Engineer: The target is an F420-non-reducing hydrogenase iron-sulfur subunit D domain-containing protein from Spirochaetota.

Target sequence: MEESLLIIYCSEGGRKALQKMSSEGFRLPSGVCTFELPCTGRINDVMLMETLQNGVRGIFVAGCREENCKYLDGNKRALRRIKRIKKLLSDAGIEGKHIEMQTFGPDEGKRLYSAINDFAGKVGVS

Starting nanobody, numbered sequentially along the chain: QVQLQESGGGLVQAGGSLRLSCAASGSDFSRSLMGWYRQAPGKQREFVAISFILLRREAGSVKGRFTISRDNAKNTVYLQMNSLEPEDTAVYYCNVLAGNSEYWGQGTQVTVSA

Here is the predicted structure of the unmutated complex.
């Protein structure tokens, strides 16, 4: 079984937190892919379901903190869609697929690293 | 402009069958999540079934009795309902998730008599 984790991050706070994480010597595990969007509000239900259907076991969304968000309401829209898909997965009895979202400021490299590792543990990838 | 048209509801005796249809117009929904929900009087709306590309899933409470299917050429999703029970009595709603938008039909009544 191919196991993979996808990190979706916004091009502002999320990208900067990822860069901060890397500059502090923290490295993503192998088998983790990243995908940048201008705003997490660009995430939609079809994208999430297609990604999970194609073998990805976990999607972690790193959004910008509200006070640093370039696009109003983007994080709220993303959270609503994630909640809807999580409920759909549960109602439909689809197991072994995980989605989480957290927001990050540009200096939160350590917190991002910790959150990614915690999520990877839940998904069952190292 | 997107419109959803449900049909196929009605009154049926327990053990009977109905086939619901939901025709979508105003866009191509071949890559959309299309599904069915139901709401009985005094209860919250609940999931019944979903179709997405090759994925087909029915709620555990109706699994084996209800089958979702899809005809992309007609932009239509179907719900075949067999071995109907009085507890299946509800208004059935078509639901479409298409990119950034969610659409709901107006609902079709299904009534199952003992």
């Amino acid at each position: 079984m191919e196991e993979s984790l996808l990190i979706i991050y916004c091009s502002e706070g999320g990208r900067k937190a990822l860069q901060k994480m890397s500059s502090e010597g923290f490295r993503l595990p192998s088998g983790v892919c990243t995908f940048e969007l201008p705003c997490t509000g660009r995430i939609n239900d079809v994208m999430l379901m297609e990604t999970l259907q194609n073998g990805v076991r976990g999607i972690f969304v790193a959004g910008c903190r509200e006070e640093n968000c370039k696009y109003l309401d983007g994080n709220k829209r993303a959270l609503r869609r994630i909640k809807r898909i999580k409920k759909l997965l549960s109602d439909a009895g689809i197991e072994g697929k995980h989605i989480e979202m957290q927001t990050f400021g540009p200096d939160e490299g350590k917190r991002l690293y910790s959150a990614i590792n915690d999520f990877a543990g839940k998904v069952g990838v190292s | 402009q997107v419109q959803l048209q449900e049909s196929g509801g009605g009154l049926v005796q327990a053990g009977g069958s109905l086939r619901l249809s939901c025709a979508a117009s105003g866009s191509d929904f071949s890559r959309s999540l299309m599904g069915w929900y139901r709401q009985a009087p005094g209860k919250q709306r609940e999931f019944v079934a979903i179709s997405f590309i090759l994925l087909r899933r029915e709620a555990g409470s109706v699994k084996g009795r209800f089958t979702i299917s899809r005809d992309n050429a007609k932009n239509t999703v179907y719900l075949q309902m067999n071995s109907l029970e009085p507890e299946d009595t509800a208004v059935y709603y078509c639901n479409v998730l298409a990119g950034n938008s969610e659409y709901w039909g107006q609902g079709t009544q299904v009534t199952v008599s003992a």

Analyst: Every structure and outcome here is a computed prediction, unconfirmed by experiment.

Engineer: What happens on changing the binder's leucine 97 to alanine, in CDR3?

Analyst: Predicted affinity falls. Leu97 rests against the target's Asp45 and Arg84, which alanine hardly reaches, and the binder's Leu33 loses contact with target Val46. The site probably needs more bulk, so leucine stays.

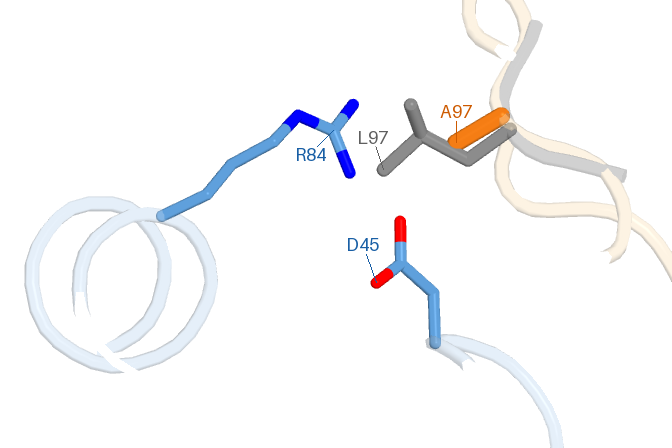
Leucine 97 to alanine beside Asp45 and Arg84, with the old side chain gray, the new one orange and target residues blue. Throughout, dashed lines are the polar contacts of just the one model drawn; the description keeps to bonds found in a majority of the models.

Engineer: And serine 32 to proline, in CDR1?

Analyst: The calculation disfavors it, so serine stays. Ser32 grazes target Val46, while proline makes no lasting contact. The binder's neighboring Leu33 shifts from target Val46 to Leu88, suggesting that proline's rigid backbone reshapes the loop.

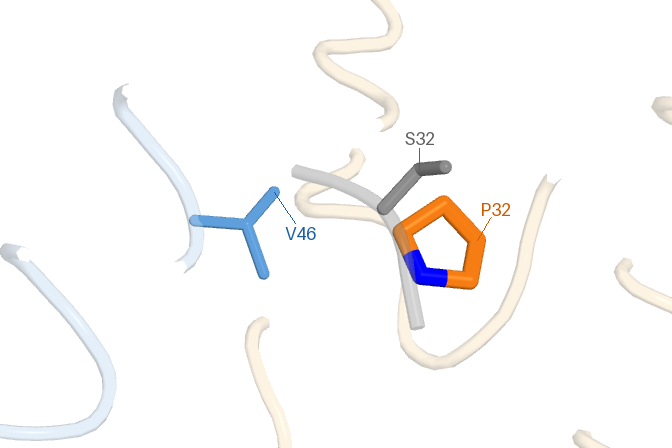
Serine 32 to proline near target Val46.

Engineer: How does leucine 97 to tyrosine fare?

Analyst: It is predicted to impair binding severely and is dropped. The mutant cannot be placed reliably on the target. Perhaps the aromatic ring is too large for leucine's spot against target Asp45 and Arg84.

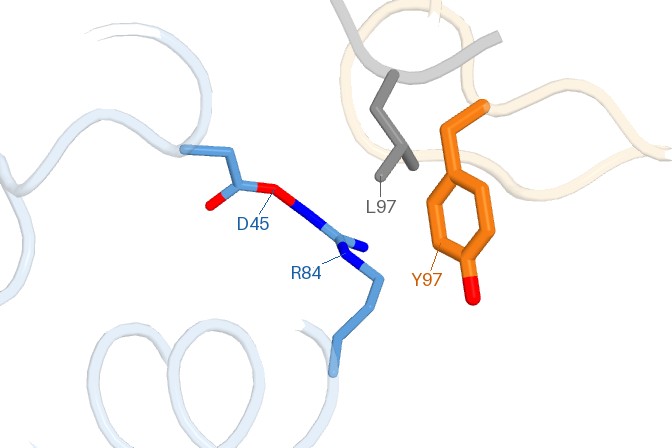
Leucine 97 to tyrosine beside target Asp45 and Arg84.

Engineer: What about isoleucine 50 to proline with leucine 55 to threonine, both in CDR2?

Analyst: Predicted affinity falls sharply, and neither is kept. The original side chains meet target Leu88 and Ile94, respectively, but the mutant's position is uncertain. Lost hydrophobic contact or a strained backbone could be responsible, and neither substitution can be blamed alone.

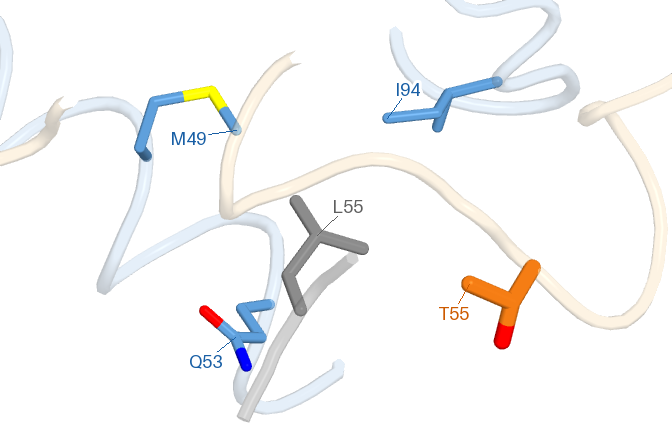
Leucine 55 to threonine, overlaid on the earlier pose, near target Met49, Gln53 and Ile94.

Engineer: And phenylalanine 52 to leucine with leucine 54 to isoleucine, also in CDR2?

Analyst: The pair is strongly disfavored by the calculation and discarded. Phe52 lies across target Val46, Met49, Glu50 and Gln53, while Leu54 only brushes Gln53. The mutant has no dependable placement. Losing the broad ring is a plausible cause, though this pair does not isolate it.

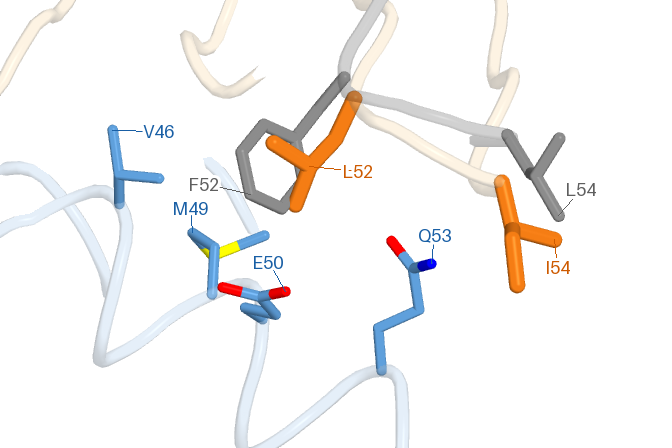
Phenylalanine 52 to leucine and leucine 54 to isoleucine, with target Val46, Met49, Glu50 and Gln53.

Engineer: What comes of isoleucine 50 to aspartate plus leucine 54 to aspartate?

Analyst: Together they are predicted to be very harmful, and both are dropped. No trustworthy complex emerges. Position 50 would put a charge against target Leu88, and position 54 would add another near an acidic helix, so either could be costly.

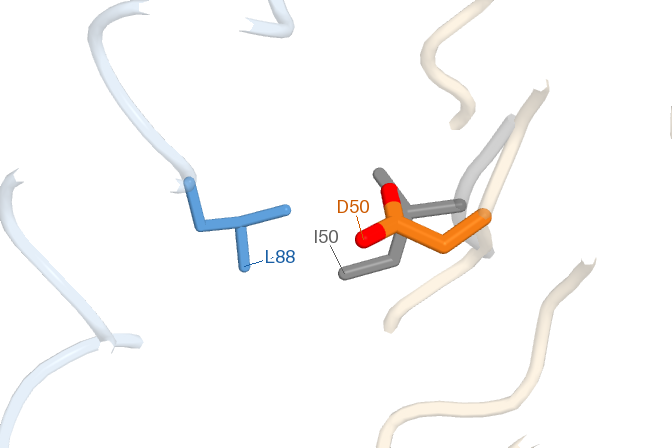
Isoleucine 50 to aspartate, overlaid on the earlier pose, beside target Leu88.

Engineer: How about leucine 97 to isoleucine?

Analyst: It is predicted to be harmless. Isoleucine preserves the contacts with target Asp45 and Arg84, consistent with a site suited to medium aliphatic side chains. With no gain, leucine stays.

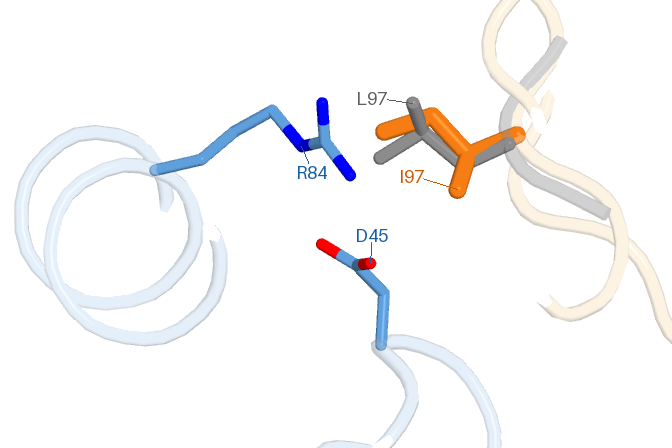
Leucine 97 to isoleucine beside target Asp45 and Arg84.

Engineer: And isoleucine 50 to leucine?

Analyst: Predicted affinity holds about level, and isoleucine is retained. Both sit against target Leu88, so this hydrophobic contact seems to tolerate different branching.

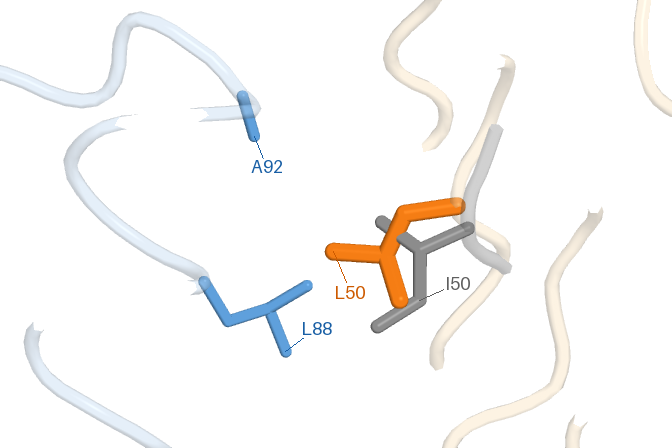
Isoleucine 50 to leucine near target Leu88 and Ala92.

Engineer: What does isoleucine 50 to tyrosine do?

Analyst: The calculation heavily disfavors it, so it is set aside. Where isoleucine and leucine fit against target Leu88, tyrosine leaves the binding arrangement unresolved. Its larger, polar-tipped ring may crowd the patch.

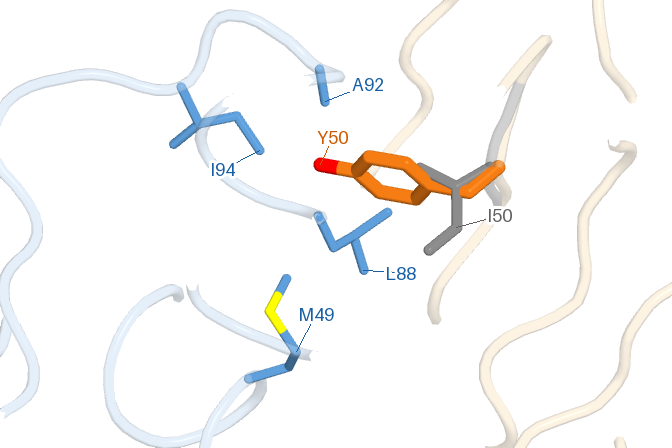
Isoleucine 50 to tyrosine, overlaid on the earlier pose, with target Met49, Leu88, Ala92 and Ile94.

Engineer: What about glycine 99 to serine, in CDR3?

Analyst: Predicted affinity rises, making this the best design so far. Glycine skims target Asn44, Asp45 and Val46, serine skims only Asn44 and Val46, and the binder's Asn100 loses contact with target Arg81. These contacts don't explain the gain, although serine might make the loop less flexible.

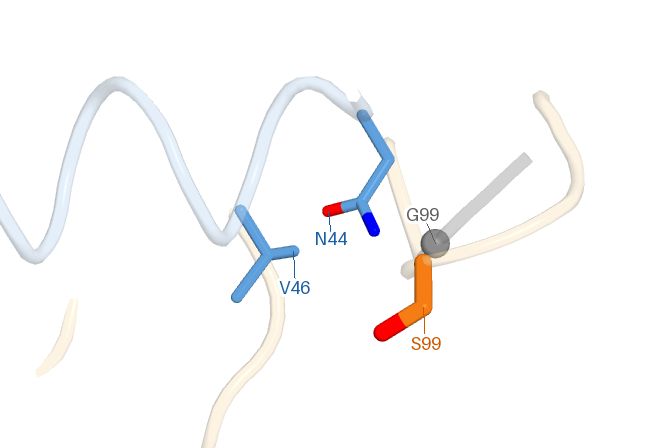
Glycine 99 to serine near target Asn44 and Val46.

Engineer: On that design, how does isoleucine 53 to arginine fare, in CDR2?

Analyst: It is predicted to improve binding and joins Ser99 in the best design so far. Isoleucine scarcely reaches target Glu50 and Gln53, whereas arginine lies against Glu50 and forms a salt bridge with it. The binder's Arg31 loses its own bridge to Glu50, suggesting that position 53 is the better place for the positive charge.

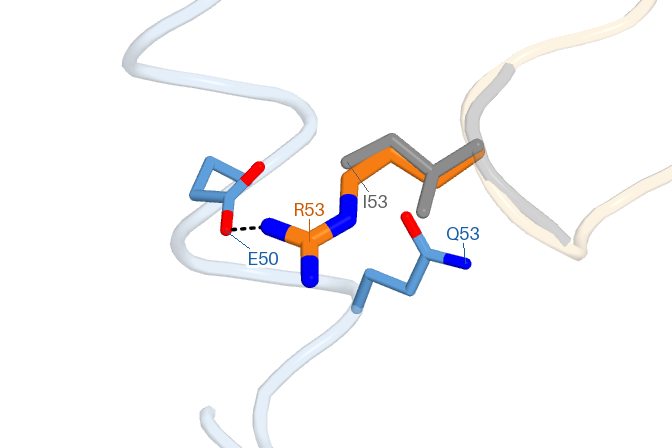
Isoleucine 53 to arginine beside target Glu50 and Gln53.

Engineer: With both in place, what does leucine 97 to isoleucine do?

Analyst: Predicted binding is again essentially unchanged, so leucine remains. Either side chain meets target Asp45 and Arg84. A backbone hydrogen bond appears between binder Phe52 and target Gln53, without evident benefit.

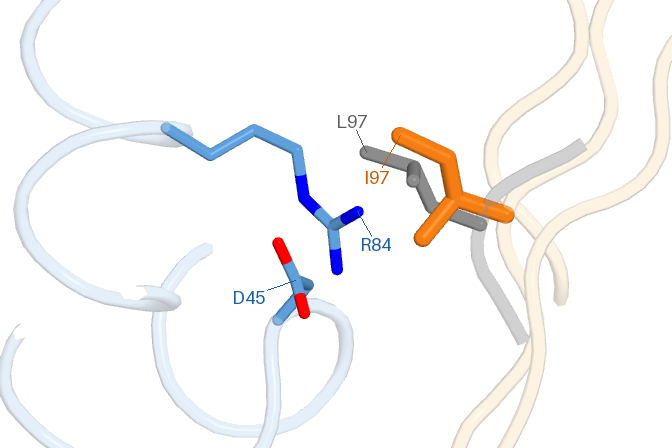
Leucine 97 to isoleucine with target Asp45 and Arg84.

Engineer: And alanine 98 to valine, in CDR3?

Analyst: That substitution is predicted to be harmful, and alanine stays. Both residues only graze target Val46, and binder Asn100 regains contact with target Arg81. The contacts leave the decline unexplained.

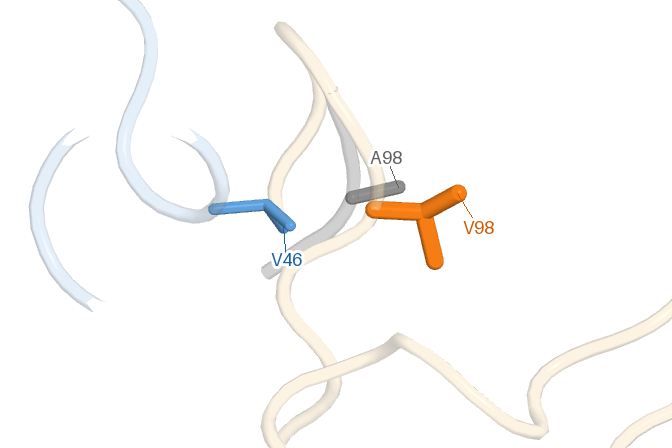
Alanine 98 to valine near target Val46.

Engineer: How about arginine 31 to lysine, in CDR1?

Analyst: The calculation shows no real preference, so this mutant is not adopted. Both side chains lightly touch target Val46. Target Gln53 gains a backbone hydrogen bond with binder Phe52 and a contact with binder Arg53, to little apparent effect.

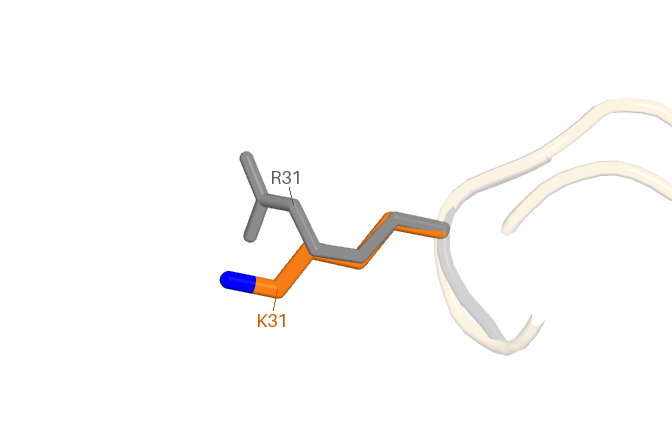
Arginine 31 to lysine in the binder.

Engineer: And arginine 31 to glutamine?

Analyst: It is predicted to be harmless but no help, so arginine stays. The faint contact with target Val46 persists. Charge here seems dispensable now that binder Arg53 pairs with target Glu50.

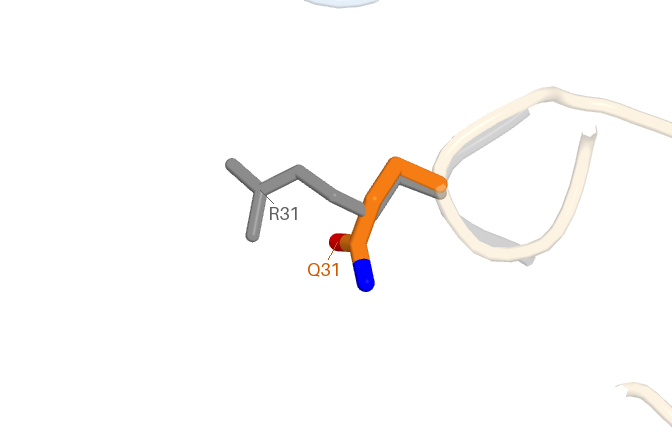
Arginine 31 to glutamine in the binder.

Engineer: What about arginine 31 to lysine together with leucine 33 to isoleucine, both in CDR1?

Analyst: This mutant is favored by the calculation and becomes the best design so far. Position 31 still just brushes target Val46. Position 33 keeps target Met49 but trades Val46 for Asp45. Since lysine alone makes little difference, the gain probably comes from the fit of isoleucine's branched shape, though it could depend on the pairing.

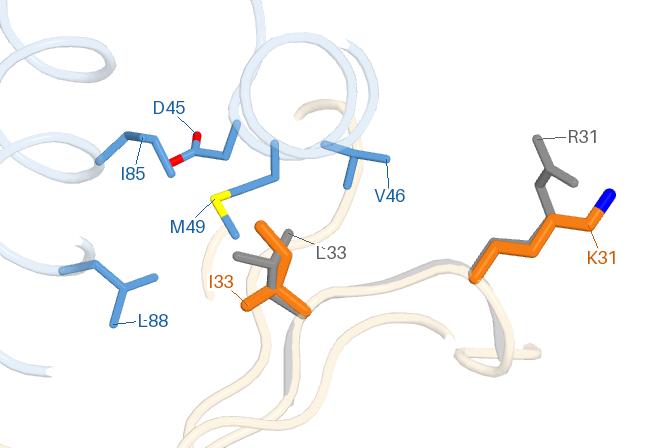
Leucine 33 to isoleucine and arginine 31 to lysine, with target Asp45, Val46, Met49, Ile85 and Leu88.

Engineer: What happens with phenylalanine 52 to asparagine?

Analyst: Predicted affinity falls steeply, so phenylalanine stays. Its contacts with target Val46, Met49, Glu50 and Gln53 give way to a hydrogen bond with Gln53, and binder Arg57 loses target Ile94. Binder Ile33 gains contact with Val46, and binder Arg53 and Leu54 with Glu50, but these apparently cannot replace the ring's broad nonpolar surface.

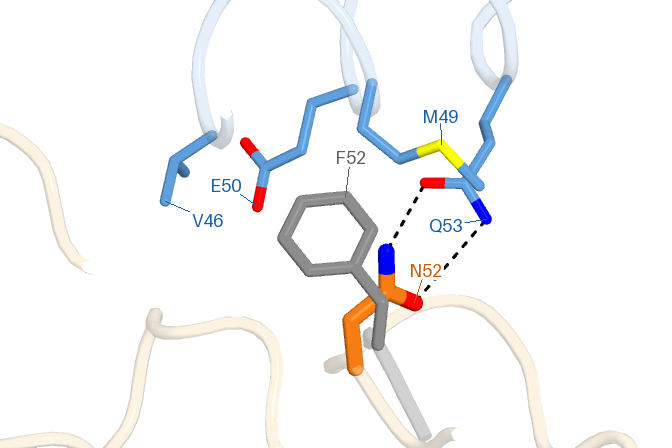
Phenylalanine 52 to asparagine beside target Val46, Met49, Glu50 and Gln53.

Engineer: Which design comes out best overall?

Analyst: The one combining arginine 31 to lysine, leucine 33 to isoleucine, isoleucine 53 to arginine and glycine 99 to serine. It is predicted to bind far better than the starting nanobody, and its interface is modelled with confidence.

Final sequence: QVQLQESGGGLVQAGGSLRLSCAASGSDFSKSIMGWYRQAPGKQREFVAISFRLLRREAGSVKGRFTISRDNAKNTVYLQMNSLEPEDTAVYYCNVLASNSEYWGQGTQVTVSA

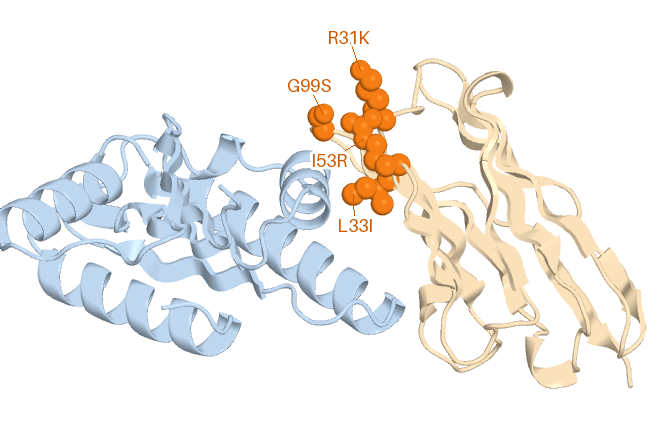
The whole final complex, with the target pale blue, the binder pale orange and side chains that differ from the start as orange spheres.

Engineer: So what does this target want from a binder?

Analyst: The predictions favor well-fitted hydrophobic side chains against its helices, supported by complementary charges. On the binder, that means phenylalanine at 52 across target Val46, Met49, Glu50 and Gln53, and isoleucine at 33 against target Asp45 and Met49. Leucine or isoleucine suits both position 50, against target Leu88, and position 97, against target Asp45 and Arg84.

Arginine is favored at 53 to pair with target Glu50. Serine is favored over glycine at 99 for unclear reasons, while position 31 tolerates lysine or glutamine once Arg53 is present. Other modelled contacts are never varied: the binder's framework Phe47 covers target Leu88, Asp91 and Ala92, its Arg57 meets target Ala92 and Ile94, and its Glu102 forms a salt bridge with target Arg84.

The predictions argue against asparagine at 52, tyrosine at 50 or 97, alanine at 97, proline at 32 and valine at 98. Proline or aspartate at 50 and leucine at 52 also look risky, though each appears only alongside another substitution.